# Two Helices Against GbsR: A Residue-by-Residue Walk Along the Interface

The target is GbsR, a DNA-binding transcriptional regulator of the MarR family from Psychroflexus.

Target sequence: MKPKHNPAQTCSHVPDKELSLHLEKEQHLPPLAAKIYSLLILSNAEALTFEEIKDLTGASKSSVSNQLNFLIEEGRVDFIFKDDKRKRYFKTKRDYFKKTLELHLKETDKEINILSKIIQHKADQDFNKKLVSIFKTHLENQKKNILETLNTLKETSHNIDTYEK

Starting binder, a minibinder of 83 residues: ESLEEIVLDLMMEEVRADRPMRRRYRRAVRADSDDDDDDDDDDDEDEVDFRIFNKNGNVLGIFKVSPEFQPSPLLQFLIFLLQ

Co-folded model of the target and the binder:
């Protein structure tokens, strides 16, 4: 006879409180959204149903629904239908990391352009010009790293798709 | 475009980006309440003045921001250069 299987019990060895607090404090997620997202990240199951999320969090139906909608609008969570096509199974969205890096690249480019304008206007203080140049070089290296990471993600997604035909 | 103009333009952009983020967060937090109040007027949040000064001590600009607002590292650096 198989032991009772509970996704929360299989994840109990993982520091879900630490991840949830990080998401709340550093990524500015509302507390329940952070808890739900943490559960989805750490779950051994590919996806969780609405009822599983509700039972694991102990939150009300309306609260869980609203926070899942928030996570979906943020691009962090998606859902699929399985064979029964009646229940939504919620999971993390694979491309969230890629999209986050693309936004960061866009902001880094904007910052580089701002610093370039400052250098062109030739501040009277040589020390400030050196500081601006140092910061711009830092951002250019950051841009290079982001582009390299995006390329690695592209190669990794291609390999995963090949295995999962 | 002078350094002061660049600083003020960047500050305005960061304030503009901060407001939608705070509105989404407040809406989500209110939706976690048992009293589901759908009044989402975001003007209720307490805001504070963020003042930018030039090297002479004159006020360059005053912006309304959330108490948790933190300027980006770039904006902080540019404000430092004004000193």
């Amino acid at each position: 006879m198989k032991p009772k299987h509970n996704p929360a019990q299989t994840c109990s060895h993982v520091p879900d409180k630490e991840l949830s607090l990080h998401l709340e404090k550093e990524q500015h997620l509302p507390p329940l959204a952070a808890k739900i997202y943490s559960l989805l990240i750490l779950s051994n199951a590919e996806a969780l149903t609405f009822e599983e999320i509700k039972d694991l969090t102990g939150a009300s139906k309306s609260s869980v629904s609203n926070q899942l909608n928030f996570l979906i609008e943020e691009g962090r969570v998606d859902f699929i239908f399985k064979d029964d096509k009646r229940k939504r199974y919620f999971k993390t969205k694979r491309d969230y990391f890629k999209k986050t890096l693309e936004l960061h690249l866009k902001e880094t480019d904007k910052e580089i352009n701002i610093l370039s304008k400052i250098i062109q206007h030739k501040a009277d203080q040589d020390f400030n010009k050196k500081l601006v140049s140092i910061f711009k070089t830092h951002l250019e290296n950051q841009k290079k790293n982001i582009l390299e990471t995006l390329n690695t993600l592209k190669e990794t997604s291609h390999n995963i798709d090949t295995y999962e035909k | 475009e002078s350094l002061e103009e660049i600083v003020l333009d960047l500050m305005m952009e960061e304030v503009r980006a901060d407001r939608p983020m705070r509105r989404r967060y407040r809406r989500a937090v209110r939706a976690d309440s048992d009293d589901d109040d759908d009044d989402d007027d975001d003007d209720d949040e307490d805001e504070v003045d963020f003042r930018i000064f030039n090297k002479n001590g004159n006020v360059l600009g005053i912006f309304k921001v959330s108490p948790e607002f933190q300027p980006s590292p770039l904006l902080q650096f540019l404000i430092f250069l004004l000193q």

Every structure and every binding outcome described here is computed; none has been measured.

## Lysine 110 and the tail of helix 2

What happens when a side chain keeps its charge but loses some length, as in p.Glu13Asp on the binder's first helix? The variant is a far poorer predicted binder, and the starting design remains the incumbent. In that design, Glu13 forms a salt bridge with the target's Lys110. With Asp13, the model finds no pose it can trust, so the new contacts cannot be read. Aspartate is just as negative but shorter, so a likely reason is that it reaches Lys110 less well.

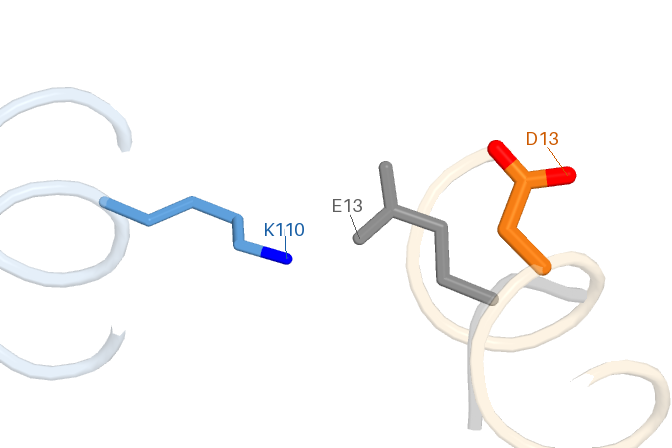
Close-up of p.Glu13Asp laid onto the earlier design's pose, with the old side chain in gray, the new one in orange and the target's Lys110 in blue. Here and below, any dashes link polar atoms that lie close in one sampled model; the text follows the consensus of the predictions, so the two can differ.

Now to the end of the binder's second helix: does it matter which greasy side chain sits there, if we try p.Leu81Ile? Hardly, since the variant is predicted to bind about as well as the incumbent, which stays in place. Leu81 rests against the target's Asn128, while Ile81 makes only light contact with Phe127, Asn128 and Val132. The two side chains match in size and polarity, which probably explains the small effect.

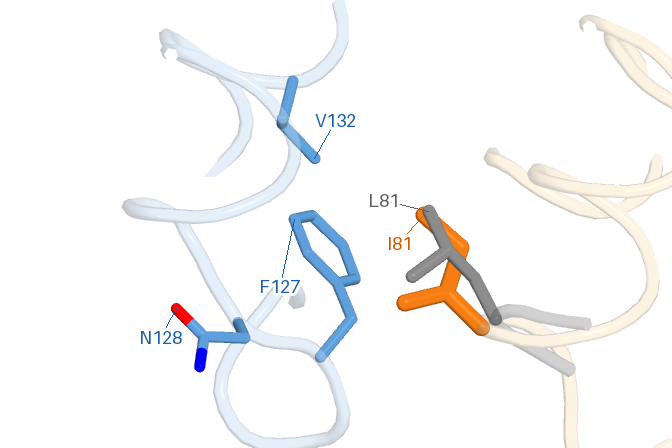
Close-up of p.Leu81Ile, with the target's Phe127, Asn128 and Val132 drawn.

## The two ends of helix 1

Near the far end of helix 1 lies a run of aspartates. What does an aromatic ring do there, in p.Asp34Phe? Predicted binding is essentially unchanged, and the incumbent is kept. Asp34 has no lasting contact with the target, and neither does Phe34. With nothing gained or lost at the interface, a neutral result is what one would expect.

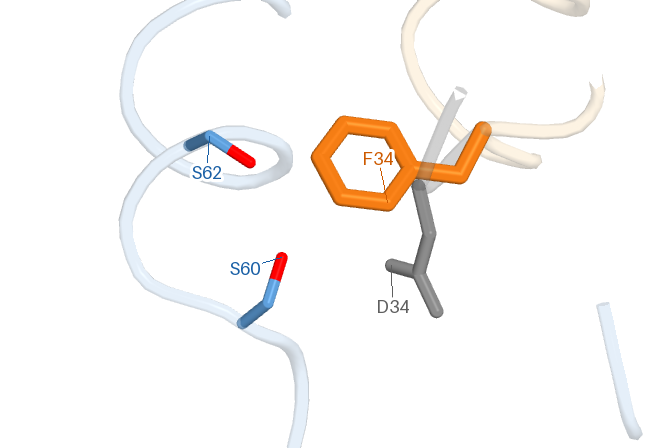
Close-up of p.Asp34Phe, with the target's Ser60 and Ser62 drawn.

At the opposite end, the binder's first residue sits in a loop. What if its charge is removed altogether, with p.Glu1Pro? Again the prediction barely moves, and the incumbent holds its place. Glu1 makes a salt bridge with the target's Lys117; Pro1 loses it and merely brushes His121. The inference is that this one bridge, at the very end of the chain, contributes little to the predicted binding.

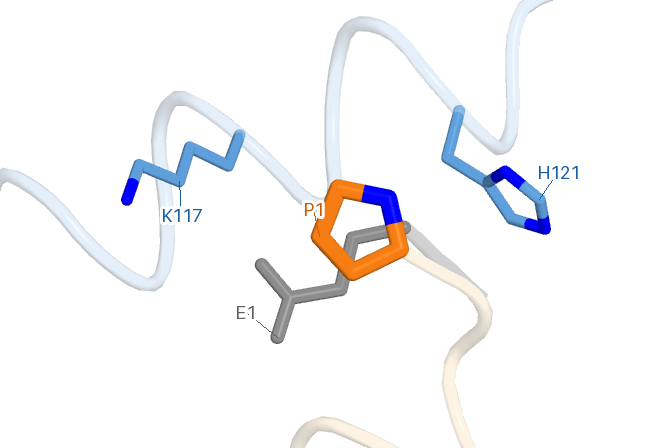
Close-up of p.Glu1Pro, with the target's Lys117 and His121 drawn.

Back along helix 1, how does a small residue compare with a larger polar one, in p.Ala31Asn? The two are predicted to bind about equally well, so the incumbent does not change. Ala31 packs against the target's Asn66 and hydrogen-bonds to it through its own backbone. Asn31 shows neither contact, only a light touch on Ser63. The contacts alone would suggest a loss, and they do not explain why none is predicted.

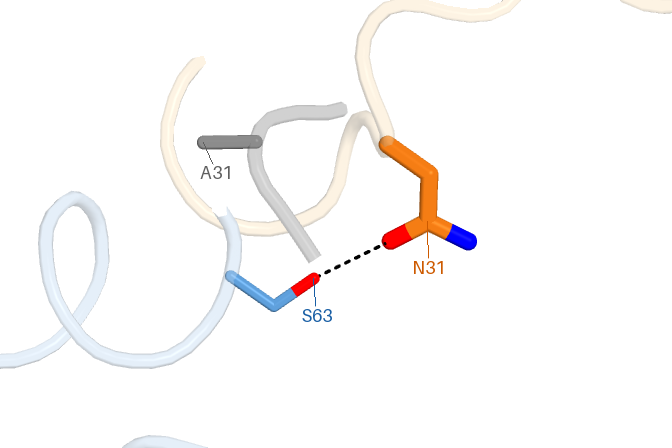
Close-up of p.Ala31Asn, with the old binder laid onto the new pose and the target's Ser63 drawn.

## Helix 2 against Glu111, Leu115 and Phe135

This round makes two swaps at once, p.Asp32Asn/p.Leu74Arg, one on each helix. What does the pair do? It is predicted to destabilize the complex badly, and the incumbent survives. Asp32 packs on the target's Leu32 and hydrogen-bonds to Ser63 through both backbone and side chain. Leu74 packs on Glu111, Leu115 and Phe135. The variant has no dependable pose. A charged arginine facing Leu115 and Phe135 is a plausible problem, but the round cannot separate it from the loss of charge at position 32.

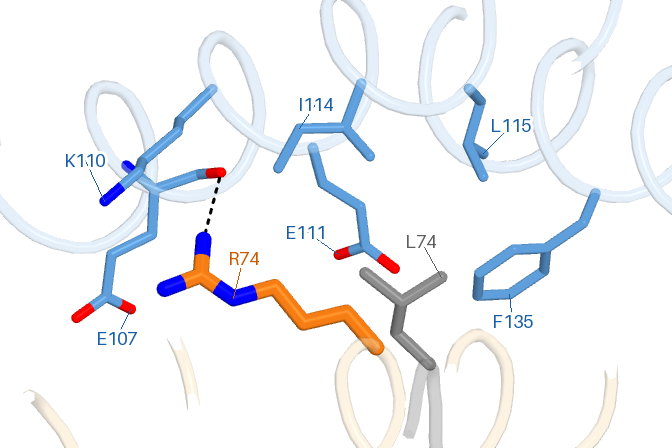
Close-up of p.Leu74Arg, with the target's Glu107, Lys110, Glu111, Ile114, Leu115 and Phe135 drawn.

What if two arginines go into helix 1 together, as p.Ile6Arg/p.Glu13Arg? The double variant is a far poorer predicted binder, so nothing is carried forward. Ile6 lightly touches the target's Ile114 and Ile118, and Glu13 holds its salt bridge with Lys110. No reliable pose emerges for the variant. At position 13, arginine would set positive charge against positive charge, a likely source of trouble, though the share owed to position 6 stays unknown.

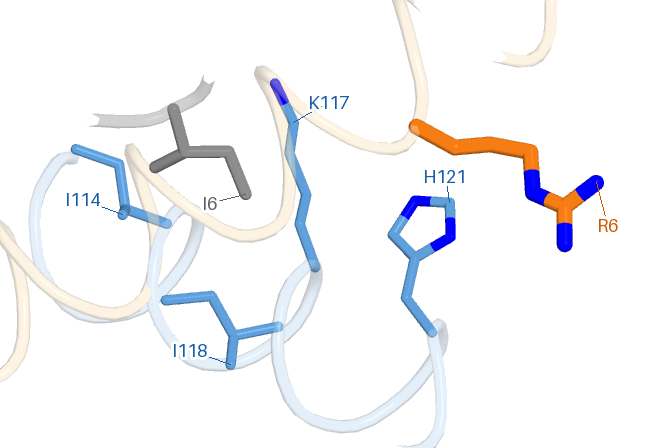
Close-up of p.Ile6Arg laid onto the earlier design's pose, with the target's Ile114, Lys117, Ile118 and His121 drawn.

On helix 2, can an aromatic residue arrive at one position while another leaves, in p.Leu74Tyr/p.Phe77Ala? This pair is predicted to bind far worse, and the incumbent stands. Phe77 packs on the target's Leu131, Val132 and Phe135, next to the patch that Leu74 covers. The model again offers no trustworthy pose. Alanine is much smaller than phenylalanine, so lost packing at position 77 may be to blame, but the tyrosine cannot be cleared or convicted here.

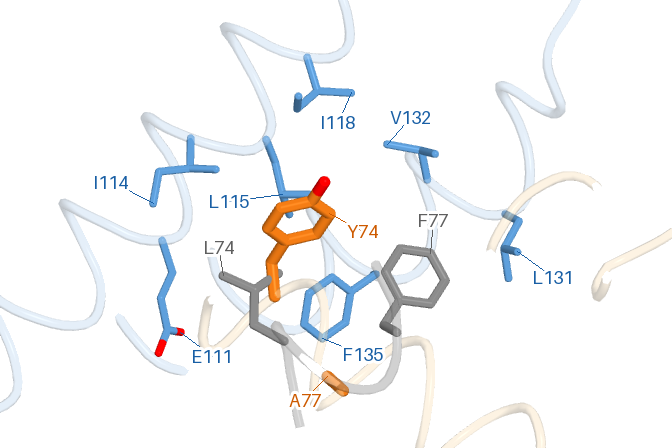
Close-up of p.Leu74Tyr/p.Phe77Ala, with the target's Glu111, Ile114, Leu115, Ile118, Leu131, Val132 and Phe135 drawn.

What follows when isoleucine replaces a residue on each helix, in p.Leu3Ile/p.Phe80Ile? The result is a poorer predicted binder, and the incumbent remains. Leu3 packs on the target's Ile118, while Phe80 only grazes Leu131. Without a confident pose for the variant, neither new contact is known. Both replacements are still hydrophobic, so polarity is not the issue. Losing the aromatic ring at position 80 is one possible factor, but the two swaps were never tried apart.

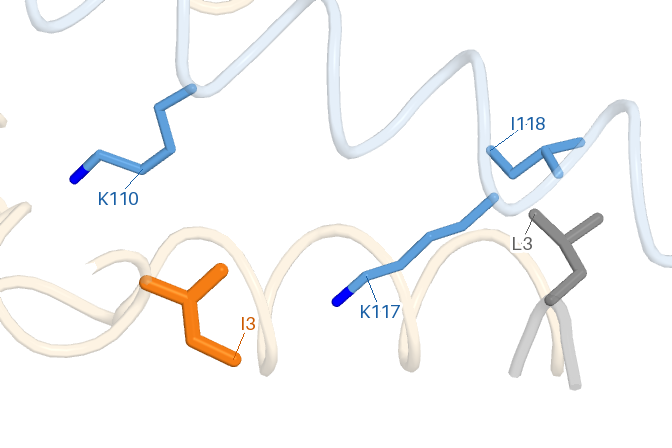
Close-up of p.Leu3Ile laid onto the earlier design's pose, with the target's Lys110, Lys117 and Ile118 drawn.

Position 74 comes up again, this time by itself: what does a negative charge do there, in p.Leu74Asp? It makes a far poorer predicted binder, and the incumbent is untouched. Leucine's packing on the target's Glu111, Leu115 and Phe135 has no readable replacement, because no pose is reliable. With no second swap to share the blame, the inference is firmer: a charged side chain suits this largely greasy patch badly, and aspartate also meets the like charge of Glu111.

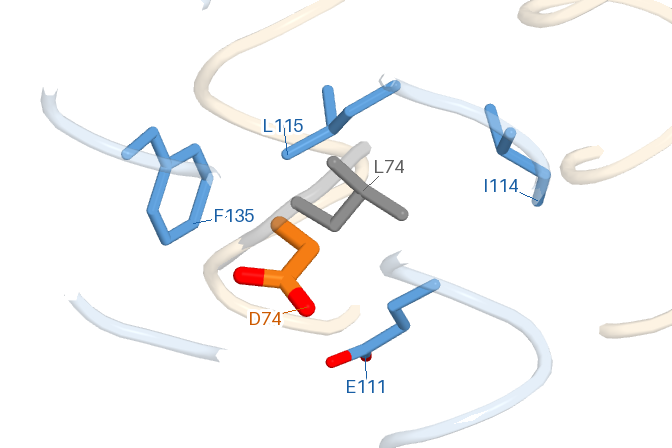
Close-up of p.Leu74Asp laid onto the earlier design's pose, with the target's Glu111, Ile114, Leu115 and Phe135 drawn.

## From the Gln67 contact to the position 74 patch

Suppose helix 1 takes two larger side chains, p.Ile6Phe/p.Ala28Arg. How does it fare? The pair is predicted to bind worse, and the incumbent is retained. Ala28 packs on the target's Pro30 and Phe70, and its backbone hydrogen-bonds to Gln67. The variant's pose is too uncertain to show what becomes of these contacts. Arginine is far bulkier than alanine and may not fit so close to the target, yet the phenylalanine at position 6 could also contribute.

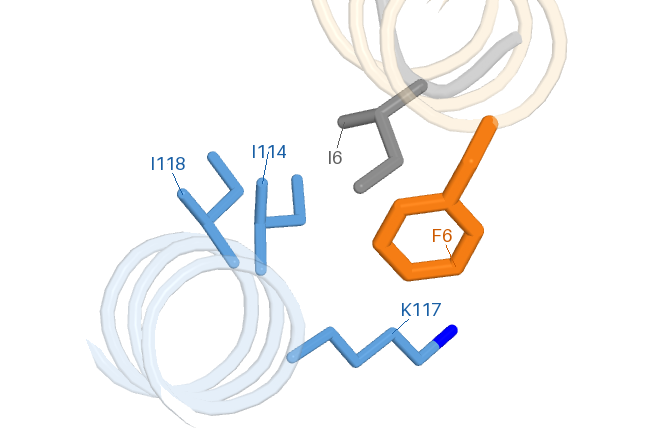
Close-up of p.Ile6Phe laid onto the earlier design's pose, with the target's Ile114, Lys117 and Ile118 drawn.

What about a ring without any charge at position 74, in p.Leu74Phe? This one is a better predicted binder, and it becomes the new incumbent. Phe74 keeps leucine's contacts with the target's Glu111, Leu115 and Phe135 and adds Ile114. On helix 1, Leu10 now packs on Ile114 too, while Tyr25 loses Leu29 and Ala28 loses both Pro30 and its backbone hydrogen bond to Gln67. The likely gain is that a larger, aromatic side chain covers more of the greasy patch.

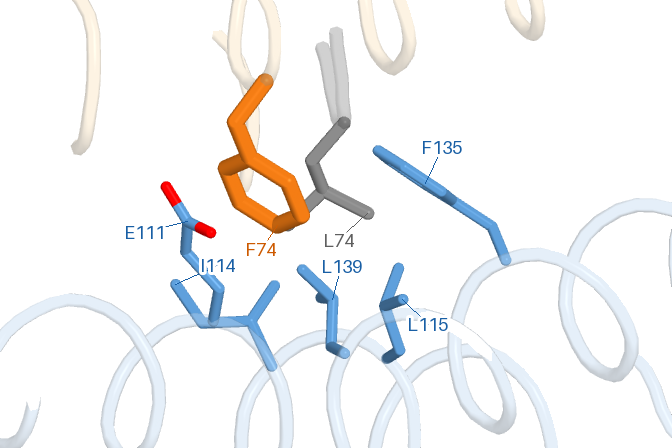
Close-up of p.Leu74Phe, with the target's Glu111, Ile114, Leu115, Phe135 and Leu139 drawn.

Next, a residue on the binder's first strand: what does reversing its charge do, in p.Arg51Glu? The swap is predicted to stabilize the complex, and it joins Phe74 in the incumbent. Yet neither Arg51 nor Glu51 has a steady contact with the target. Elsewhere, Tyr25 regains Leu29, and Ala28 regains Pro30 and its hydrogen bond to Gln67, while Met21 loses His28. Why a distant charge should bring this about is not something the contacts explain.

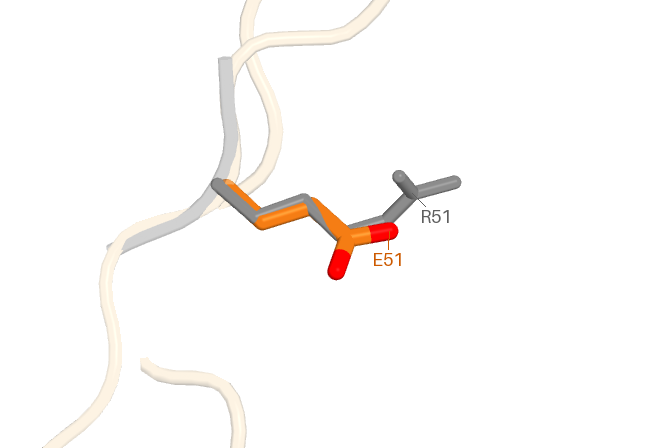
Close-up of p.Arg51Glu, with the old binder laid onto the new pose and no target residue close enough to be drawn.

Can position 28 accept a slightly larger hydrophobic side chain, with p.Ala28Val alone? The variant is predicted to bind far worse, and the incumbent goes on unchanged. Ala28 sits against the target's Pro30 and Phe70, with its backbone bonded to Gln67; for Val28 no pose can be relied on. Valine is greasy like alanine, so size is the likelier culprit: there seems to be little spare room here.

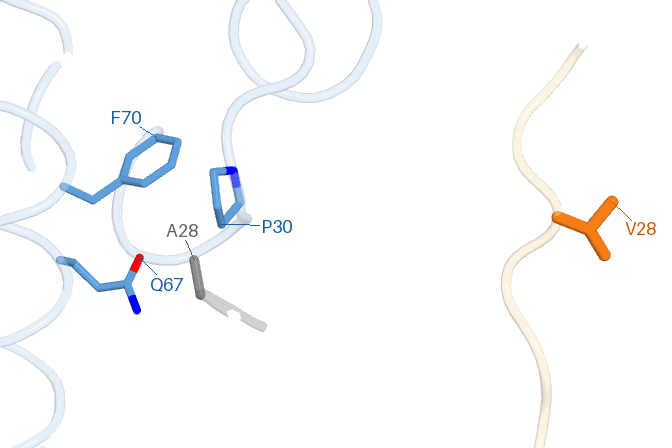
Close-up of p.Ala28Val laid onto the earlier design's pose, with the target's Pro30, Gln67 and Phe70 drawn.

## Both helices once more

Helix 2 now takes two swaps, p.Phe77Met/p.Leu81Ile. Does flexible bulk serve as well as a ring? The double variant is a poorer predicted binder, and the incumbent keeps its place. Phe77 packs on the target's Leu131, Val132 and Phe135; Met77 keeps Phe135, picks up Leu115 and drops the other two. Ile81 only skims Asn128 and Val132, where Leu81 had packed on both. Weaker packing probably accounts for the loss, but it is spread over two positions.

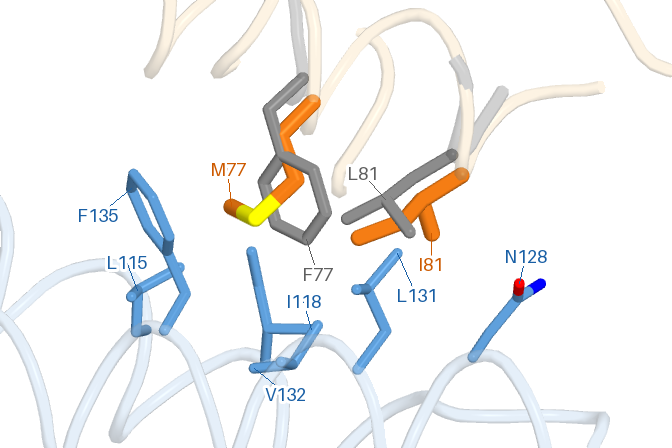
Close-up of p.Phe77Met/p.Leu81Ile, with the target's Leu115, Ile118, Asn128, Leu131, Val132 and Phe135 drawn.

And helix 1, with p.Leu10Val/p.Pro20Ala? Here the pair is predicted to bind better, and both swaps enter the incumbent. Val10 touches the target's Ile114 more lightly than Leu10 did, and position 20 has no steady contact before or after. Elsewhere, Met21 regains His28 and Asp32 packs on Ser63, while Ala28 loses Pro30. Alanine suits a helix better than proline, which may help, but the round does not show which swap matters.

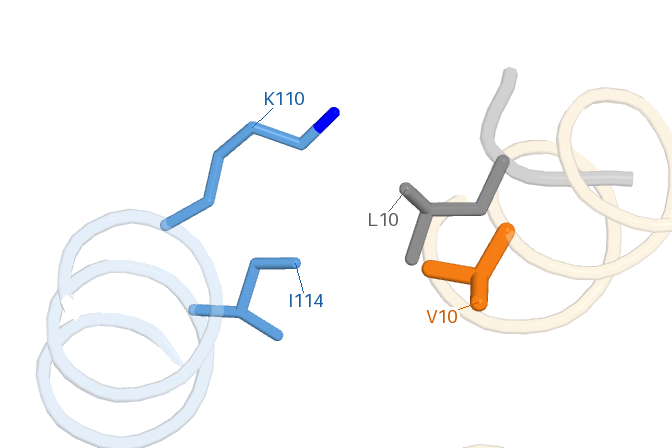
Close-up of p.Leu10Val, with the target's Lys110 and Ile114 drawn.

What becomes of helix 2 when position 74 turns into a proline, p.Phe74Pro? The complex is predicted to be far less stable, and the incumbent stays. Phe74 packs on the target's Glu111, Ile114, Leu115 and Phe135, and no confident pose shows what Pro74 would do instead. Proline tends to disrupt helices, and it also gives up the aromatic ring; either could explain the loss.

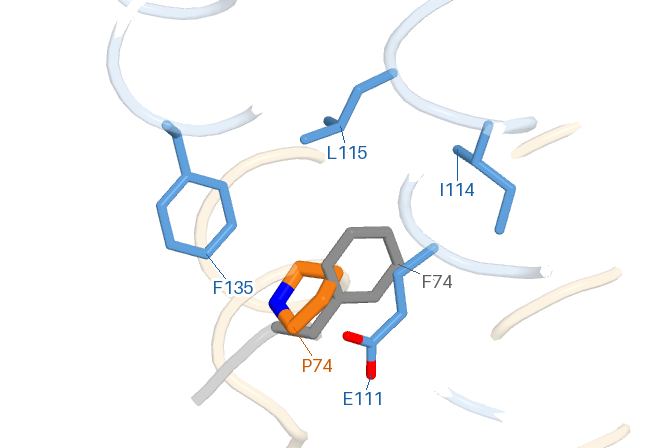
Close-up of p.Phe74Pro, with the target's Glu111, Ile114, Leu115 and Phe135 drawn.

The best design overall is therefore the incumbent carrying p.Leu74Phe, p.Arg51Glu, p.Leu10Val and p.Pro20Ala. It is a far better predicted binder than the starting design.

Final binder: ESLEEIVLDVMMEEVRADRAMRRRYRRAVRADSDDDDDDDDDDDEDEVDFEIFNKNGNVLGIFKVSPEFQPSPFLQFLIFLLQ

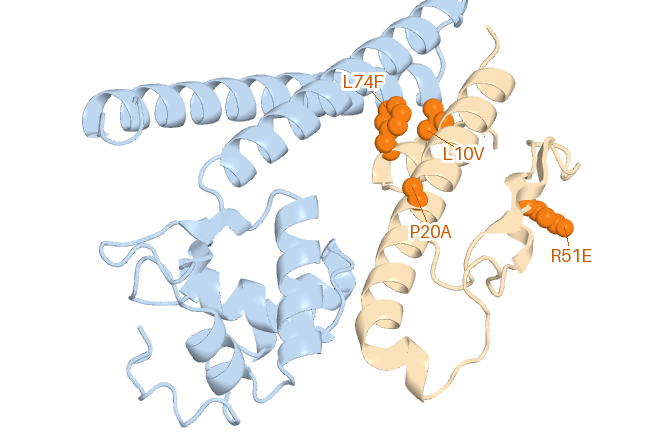
The whole final complex, with the target in pale blue, the binder in pale orange and the side chains that differ from the start as orange spheres.

## What this target wants from a binder

The predictions favor a greasy, well-filled contact along helix 2. Position 74 is the clearest case: phenylalanine improves on leucine against the target's Glu111, Ile114, Leu115 and Phe135, while aspartate and proline, each tried alone, do badly. Arginine and tyrosine also fail there, but only alongside other swaps. Phenylalanine at position 77 looks worth keeping for Leu115, Leu131, Val132 and Phe135, though its replacements were never tested alone. At position 81, leucine and isoleucine are nearly interchangeable in the starting design.

On helix 1, the predictions favor a small residue at position 28, where valine alone is costly, beside Phe70 and Gln67. They favor glutamate at position 13, opposite Lys110 in the starting design; even the shorter aspartate does badly. Hydrophobic residues at positions 3 and 6 meet Ile118 in the final design, but the evidence for them comes only from paired swaps. Tyr25, packed on His28, Leu29 and Pro30, and Arg24, bridged to Glu74, were never varied, so their value is unproven.

Some visible contacts seem to matter less. Losing the Glu1 bridge to Lys117, or Ala31's contacts with Asn66, leaves the prediction about level. Conversely, a residue away from the interface can count, as position 51 shows for reasons that remain open.

What to avoid, then, is charge or proline at position 74, extra bulk at position 28, and a shortened or reversed charge at position 13, with the reversal known only from a paired swap.